Varying a nanobody against a Streptomyces glycyltransferase

A tryptophan on a helix is the most distinctive residue of this binding site on the (2E)-enoyl-[ACP] glycyltransferase of Streptomyces coeruleorubidus. Its indole ring offers a broad, mostly nonpolar surface, surrounded by a mix of charged and hydrophobic side chains from helices and loops. The binder is a nanobody of 122 residues, which meets the site through its loops CDR1, CDR2 and CDR3. All the structures and binding outcomes here are computed predictions, and none has been measured.

The target sequence: MTDEALLTQVLMPYKDHCKYLRSAVVTETDGRASARCEFEIPESCYIDDTGHLNSVEVNICYNQMMYYLVAKSVKEGLGTGFESWTLEDFWKHQLPDILIARFSSNFRRPVNPRVFSGEMEFRSVTRRAPAGGSPFVHADTAFRYWDADAGRCDGEATLAFVNVP

The starting nanobody: QVQLVESGGGLVQAGGSLRLSCAASGFTSGIIIMAWFRRAPGKEREFVAAILVNTGKPFYTDSVKGRFTISRDHAKNTVSLQMNSLRPEDTAVYYCAAAKMPTLESEEYNYWGQGTRVTVSA

Modelled complex:
């Protein structure tokens, strides 16, 4: 089930009206961590109601889902590439040091933003140690969102974790 | 270890102002949030205000919103609580605290100061 205390902690930096992630279950399969999530967006944080999940909201929800997935993976010792991290490391790095390097999304059918589901998984996690530079972790992820009425959005994102232990 | 030292407490008439300060020293790099809690006579310690160290985002209990302002001076590694429009109900010992995770629950704070007394007379 959702680690409610952890969810509250992960979302603490967000404005109250922009906390969209409501629940998350994290699992690990073949050394790859994934999350299954539920979201609610009662109203848009920046534009009048468009009637569907938009690209800004896809990104905000991805950020919240991704932060929770990473924090939970660190807490439980899940997924490759995070074995040396502690939750203290995660809190220190959450905002300044977890970067989206690439993000793409495909809007298949409009998704109802009021109530919808999503999930994401790590596809690869690689530690890099470039000559003359600081080490970082590169991670490829996939995500998707859907609602009860066949709405569907899916995509991929590449993460960089900088200033890592 | 992290050491927290409060200052600025005292006696003030209702409607007046005080500014509390908390100086943090030691190994502070792991601190995520700093907060003020207070304990009134005969009551349990309660949350007053907190600030996320890396962003400066403040949090307040409802009874102090609009009257108290928490701030951080990063260069001096201090957290301050500006208390305006003070009421007799604000009379308490005020404690500075720090935690290694984002929380407003007193039980999860790792480091505590000795407290500074604030008395607000009618």
């Amino acid at each position: 089930m959702t680690d409610e205390a952890l969810l509250t902690q992960v979302l603490m930096p967000y404005k109250d009206h922009c906390k969209y992630l409501r629940s998350a279950v994290v699992t690990e399969t073949d050394g790859r961590a994934s999350a299954r999530c539920e979201f609610e967006i009662p109203e848009s944080c920046y534009i009048d109601d468009t009637g569907h999940l938009n690209s800004v909201e896809v990104n905000i929800c991805y950020n919240q889902m991704m932060y929770y997935l990473v924090a939970k993976s660190v807490k439980e010792g899940l997924g490759t590439g995070f074995e040396s991290w502690t939750l203290e490391d995660f809190w220190k790095h959450q905002l300044p040091d977890i970067l989206i390097a690439r993000f793409s999304s495909n809007f298949r059918r409009p998704v109802n933003p009021r109530v919808f589901s999503g999930e994401m998984e790590f596809r690869s996690v690689t530690r890099r140690a470039p000559a003359g530079g600081s080490p970082f972790v590169h991670a490829d992820t996939a995500f998707r969102y859907w609602d009860a009425d066949a709405g569907r959005c899916d995509g991929e994102a590449t993460l960089a974790f900088v200033n890592v232990p | 270890q992290v050491q927290l030292v409060e200052s600025g407490g005292g006696l003030v008439q209702a409607g007046g102002s005080l500014r509390l300060s908390c100086a943090a020293s030691g190994f502070t790099s792991g601190i995520i949030i700093m907060a003020w809690f207070r304990r009134a006579p005969g009551k349990e310690r309660e949350f007053v205000a907190a600030i996320l160290v890396n962003t400066g985002k403040p949090f307040y209990t409802d009874s102090v919103k609009g009257r108290f302002t928490i701030s951080r001076d990063h260069a001096k590694n201090t957290v301050s609580l500006q208390m305006n429009s003070l009421r007799p109900e604000d009379t308490a010992v005020y404690y500075c605290a720090a935690a290694k995770m984002p929380t407003l629950e007193s039980e999860e704070y790792n480091y505590w100061g000795q407290g500074t007394r604030v008395t607000v007379s009618a």

Residues are numbered sequentially along each chain, without an antibody numbering scheme. In the starting model, the target's Trp91 lies against the nanobody's Ile32 in CDR1 and its Met101 and Pro102 in CDR3. Pro102 also touches the target's Gln9 and Met12, while nearby Lys100 forms a salt bridge with the target's Glu88. From CDR2, Phe59 rests on Met12, and Lys57 engages the target's stretch from Met12 to Tyr14.

Every mutation is in the nanobody. Each variant is built from, and compared with, the working design, meaning the best sequence so far.

1. K57W/P102F puts large aromatic side chains into two loops. In CDR2, Lys57 hydrogen-bonds to the backbone of the target's Met12 and Tyr14 and lies along Pro13. In CDR3, Pro102 nestles among the target's Gln9, Met12 and Trp91. This variant is expected to be a far weaker binder. The nanobody can no longer be placed with confidence, so its new contacts cannot be trusted. Lost hydrogen bonds and crowding are both plausible causes, but the effects of the two mutations cannot be separated.

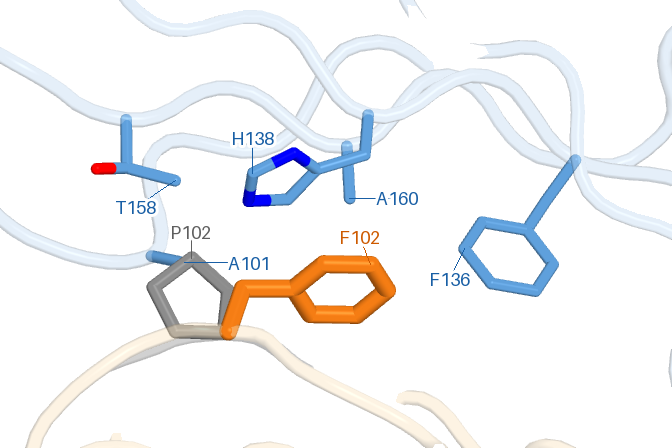
P102F, with the old binder laid onto the new pose, shows the old side chain in gray, the new one in orange and the target's Ala101, Phe136, His138, Thr158 and Ala160 in blue. In every panel, a dashed line is a polar contact in that particular model; a bond that most other predictions lack is treated as absent in the text.

2. M101L replaces the CDR3 methionine that leans on the target's Trp91 with a branched leucine. Predicted binding is about the same, and the working design stays. Leu101 keeps the tryptophan contact, which suggests that methionine's sulfur and flexibility are dispensable. Elsewhere, the nanobody's Lys57 gains a salt bridge to the target's Asp16 but also approaches the like charge of its Lys19.

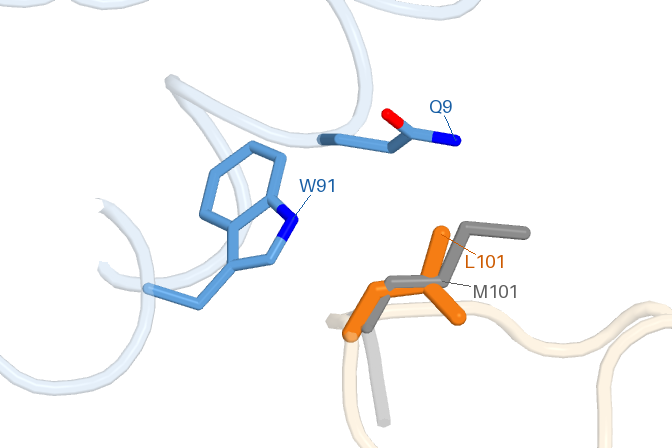
M101L beside the target's Gln9 and Trp91.

3. T55S/M101P changes both Thr55 in CDR2, which grazes the target's Leu95, and Met101, which lies on its Trp91. The pair is expected to make a weaker binder. Ser55 has no lasting contact, and Pro101 only brushes the target's Gln9 and Trp91. Proline restricts the backbone, so a second one next to Pro102 may bend CDR3 unfavorably, though the serine could share the blame.

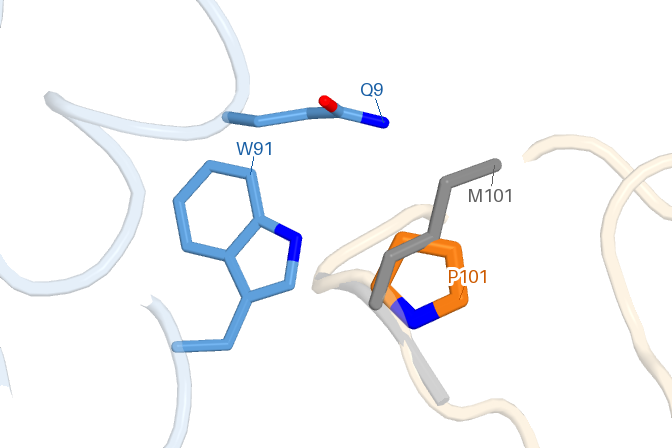
M101P with the target's Gln9 and Trp91.

4. F59S/T103K alters two neighbors of the target's Met12: Phe59 in CDR2, which presses against it, and Thr103 in CDR3, which just reaches it. A far weaker binder is expected, and the model offers no reliable arrangement of the complex. Serine may leave the methionine without its aromatic cover, or lysine may bring a charge too near a nonpolar patch. Neither mutation is tested alone.

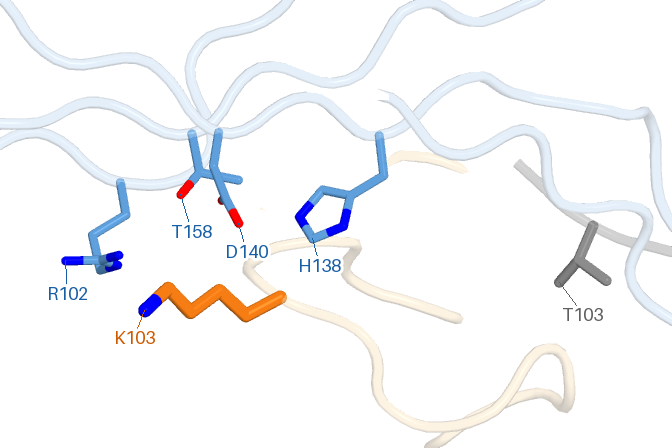
T103K, with the old binder laid onto the new pose, near the target's Arg102, His138, Asp140 and Thr158.

5. K57V substitutes a short, branched valine for the CDR2 lysine that touches the target's Pro13 and bonds to the backbone on either side. This single mutation is expected to give a far weaker binder, with no dependable pose to inspect. Valine has neither lysine's reach nor a side chain that can donate hydrogen bonds, which probably contributes to the loss.

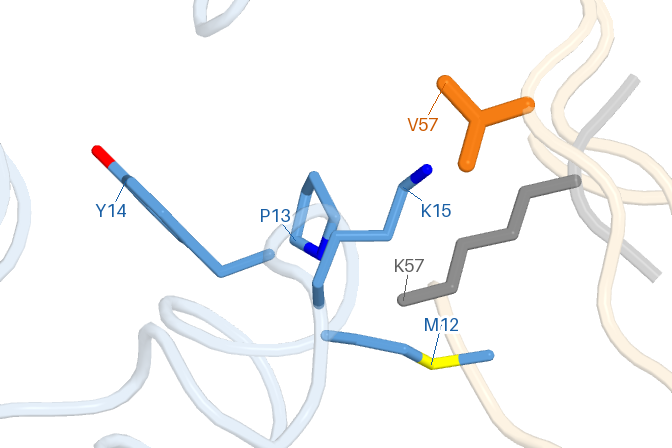
K57V and the target's Met12, Pro13, Tyr14 and Lys15.

6. K57M keeps a long, flexible side chain but removes the amino group that bonds to the backbone of the target's Met12 and Tyr14. The result is expected to be a weaker binder. Met57 lies against the target's Pro13 and Lys15 without those hydrogen bonds. The nanobody's Ile33 and Leu52 pick up contacts with Met12 and Pro13 respectively, while its Lys100 loses both packing and salt bridge with the target's Glu88. The added nonpolar contact apparently cannot repay the polar interactions given up.

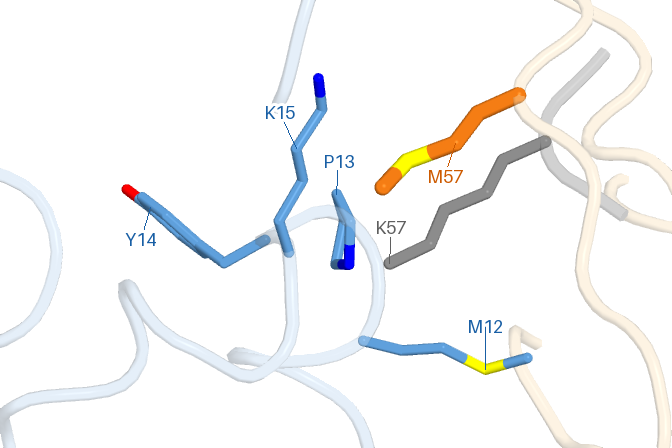
K57M alongside the target's Met12, Pro13, Tyr14 and Lys15.

7. K57I places isoleucine where lysine spans the target's Met12, Pro13 and Tyr14. This too is expected to be a weaker binder, so Lys57 remains. Ile57 and the nanobody's Leu52 touch Pro13, but the backbone hydrogen bonds are gone. In CDR3, Lys100 and Met101 no longer fit closely against the target's Glu88 and Trp91. Valine, methionine and isoleucine all fall short, pointing to lysine's charged, hydrogen-bonding tip as the likely requirement.

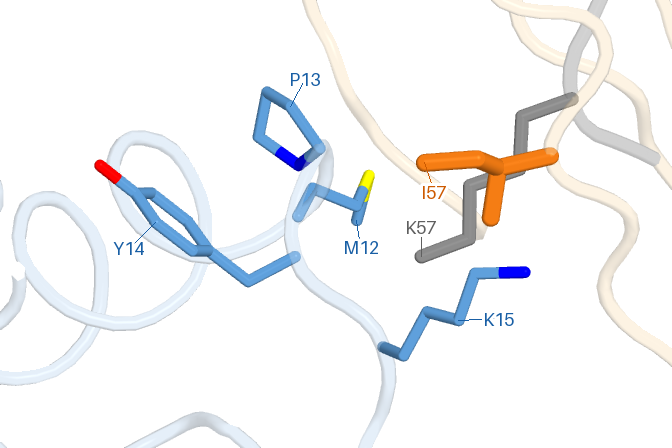
K57I with the target's Met12, Pro13, Tyr14 and Lys15.

8. N54A trims a CDR2 asparagine that makes glancing contact with the target's Leu95. The variant is expected to be neither a stronger nor a weaker binder, and it is not kept. Ala54 has no consistent partner on the target, so the asparagine's amide seems to have been contributing little.

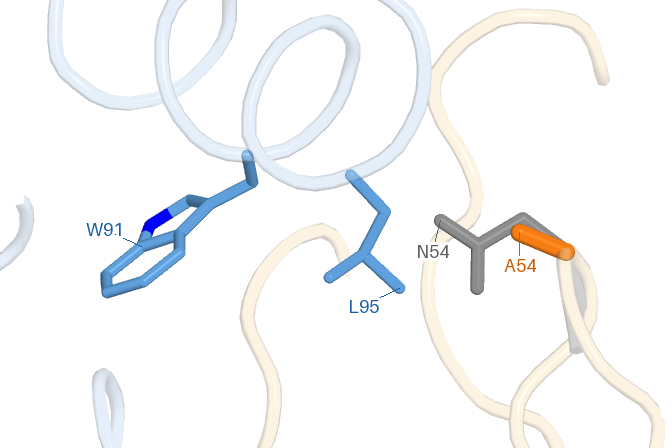
N54A near the target's Trp91 and Leu95.

9. K100N takes the charge from the CDR3 lysine that lies against the target's Glu88 and forms a salt bridge with it. Expected binding hardly moves, and Lys100 stays. Asn100 still touches Glu88, though without the bridge. The nanobody's Leu52 and Met101 gain contacts with the target's Pro13 and Gln9, and its Lys57 nears the target's Lys19. The salt bridge may be worth little, as is common where water competes for the charges, or the new contacts may offset its loss.

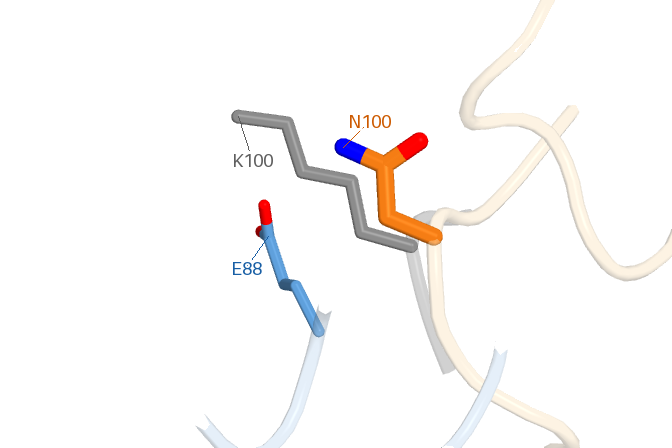
K100N next to the target's Glu88.

10. M101A cuts the CDR3 methionine on the target's Trp91 down to a methyl group. This variant is expected to be a slightly stronger binder and becomes the working design. Ala101 still meets the tryptophan, and the backbone of neighboring Pro102 gains a hydrogen bond to the target's Gln9, while Lys100 loses its salt bridge to Glu88. A smaller side chain may let the loop settle a little more comfortably, without the backbone restriction of proline.

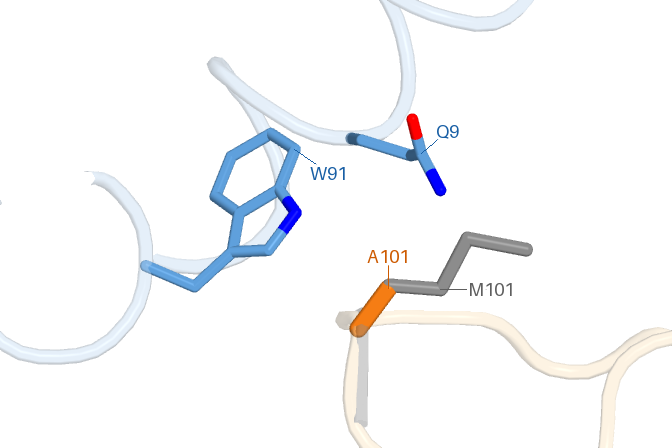
M101A beside the target's Gln9 and Trp91.

11. S29D/N54R adds a negative charge to CDR1 and a positive one to CDR2. Ser29 only skims the target's Lys92, and Asn54 has no stable contact in the current working design. Together the mutations are expected to yield a stronger binder, and both are carried forward. Asp29 forms a salt bridge with Lys92, while Arg54 stretches over Leu95 and Pro96 in a target loop. Arginine's long side chain can cover nonpolar surface while leaving its charge near water. Either contact could explain the gain, and this variant does not divide the credit.

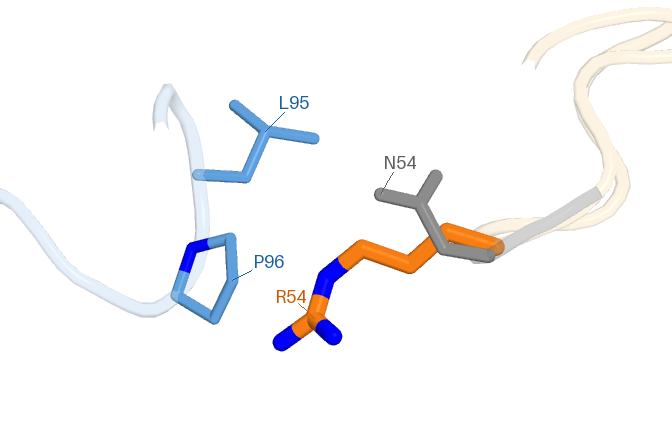
N54R with the target's Leu95 and Pro96.

12. E108D shortens a CDR3 glutamate that lightly touches the target's Gln9, preserving its charge. The prediction is a slightly stronger binder, so Asp108 joins the working design. It makes no persistent contact with the target, and the contacts do not explain this small gain.

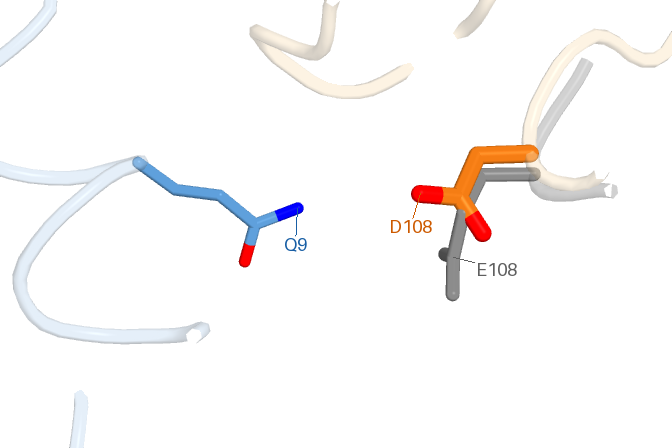
E108D and the target's Gln9.

13. K100R exchanges one positive residue for another where CDR3 rests on the target's Glu88. Binding is expected to be much as before, leaving the working design unchanged. Arg100 touches Glu88 just as lysine does, with no salt bridge. Since asparagine also makes little difference here, the position appears tolerant of different polar side chains.

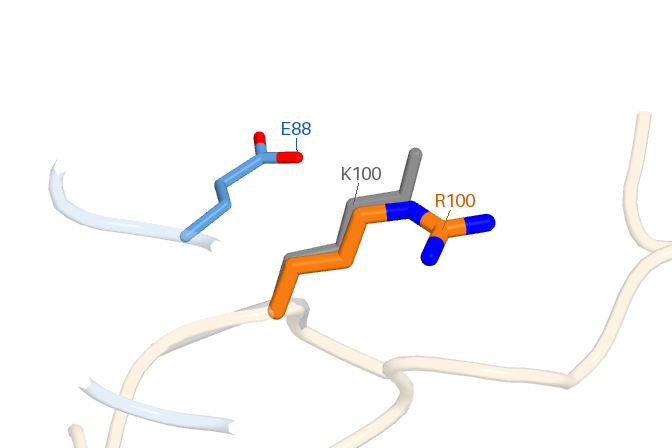
K100R beside the target's Glu88.

14. R54A/T55S shrinks adjacent CDR2 residues: Arg54, which covers the target's Leu95 and Pro96, and Thr55, at the fringe of Leu95. The variant is expected to be a weaker binder. Neither new residue holds a contact with the target. The nanobody's Leu52 now meets the target's Met12, and its Lys57 pairs with Asp16 while nearing Lys19. Losing the arginine's coverage is a likely cause, although T55S appears in both this and the third variant and is never tested separately.

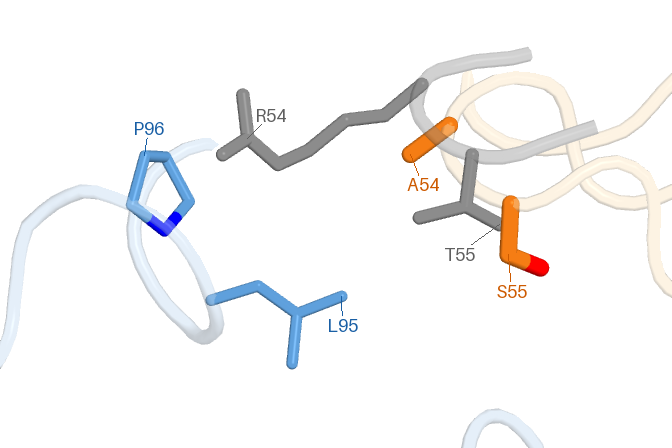
R54A/T55S near the target's Leu95 and Pro96.

15. R54F offers an aromatic ring in place of the arginine lying across the target's Leu95 and Pro96. A weaker binder is the expected result, so Arg54 is retained. Phe54 makes only marginal contact with the target's Trp91, Lys92 and Leu95. Elsewhere, the nanobody's Leu52 reaches Pro13, its Pro102 backbone bonds to Gln9, and its Lys57 sits close to Lys19. This single mutation supports a role for arginine itself, whose length and flexibility may let it follow a surface that a rigid ring fits poorly.

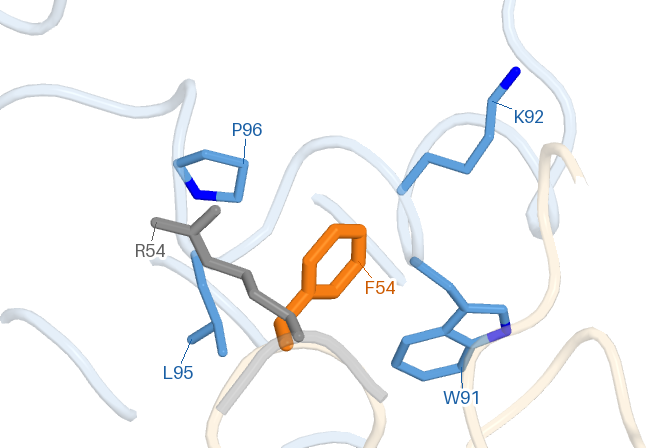
R54F among the target's Trp91, Lys92, Leu95 and Pro96.

16. D29E lengthens the CDR1 aspartate that forms a salt bridge with the target's Lys92. The two versions are expected to bind about equally, and Asp29 stays. Glu29 makes the same bridge, suggesting that the flexible lysine can accommodate an acid of either length.

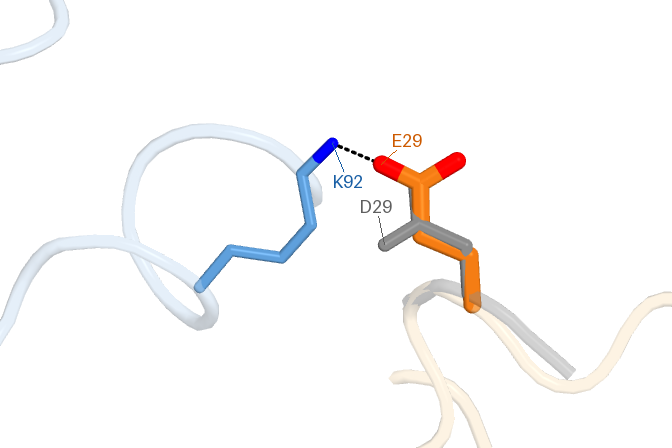
D29E with the target's Lys92.

17. L104M changes a CDR3 leucine that only just reaches the target's Met12. No real change in binding is predicted, and the mutation is not adopted. Met104 does sit more closely against Met12. The nanobody's Leu52 also meets Pro13 and its Pro102 backbone bonds to Gln9, while its Lys57 approaches the target's positive Lys19. These last shifts recur in unrelated variants and may reflect small differences in pose. Extra contact, in this case, brings no expected benefit.

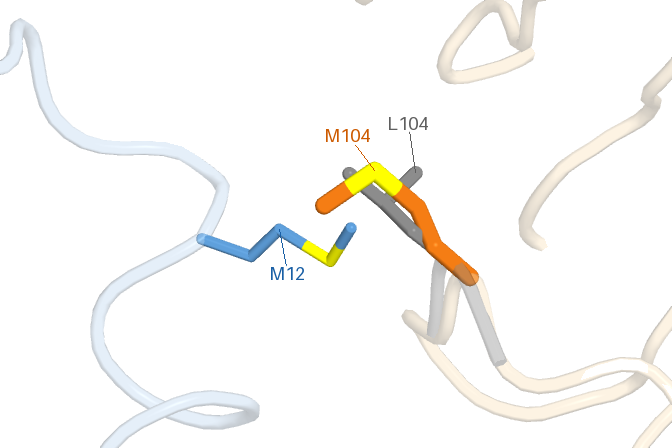
L104M next to the target's Met12.

The best design overall is the twelfth variant, carrying S29D/N54R/M101A/E108D. It is expected to be a far stronger binder than the starting nanobody, although its interface is predicted with only moderate confidence.

Its sequence: QVQLVESGGGLVQAGGSLRLSCAASGFTDGIIIMAWFRRAPGKEREFVAAILVRTGKPFYTDSVKGRFTISRDHAKNTVSLQMNSLRPEDTAVYYCAAAKAPTLESEDYNYWGQGTRVTVSA

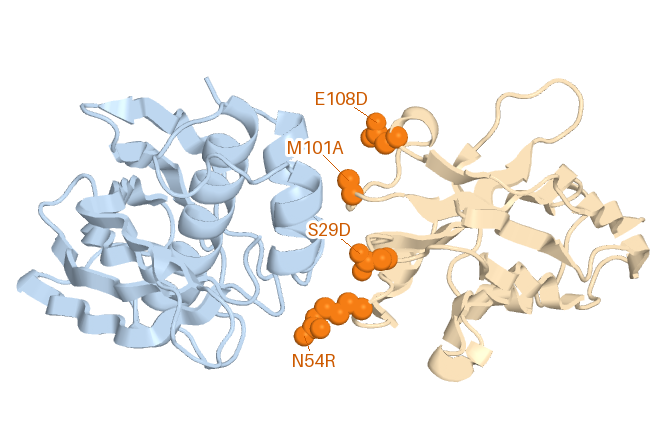
The whole final complex, with the target in pale blue, the nanobody in pale orange and the side chains changed by S29D/N54R/M101A/E108D as orange spheres.

The predictions favor a binder that covers the target's Trp91 and Met12 with nonpolar side chains. Here the nanobody's Ile32, Ala101 and Pro102 meet the tryptophan, and its Phe59 and Pro102 meet the methionine. Alanine is enough at position 101 and has a slight edge over methionine. Beside this patch, the models favor lysine at position 57, probably for its hydrogen bonds to the target's backbone at Met12 and Tyr14.

Around that center, the favored design has arginine at position 54, across the target's Leu95 and Pro96, and an acid at position 29, where aspartate or glutamate can pair with the target's Lys92. Nanobody positions 100 and 104 tolerate the substitutions tried, and aspartate is slightly preferred at 108 for no evident reason.

The clearest things to avoid are a hydrophobic replacement for Lys57 and phenylalanine in place of Arg54. The predictions also counsel caution about shrinking residues 54 and 55 together, or placing serine at 59, proline at 101, phenylalanine at 102 or lysine at 103, though that evidence comes only from paired mutations.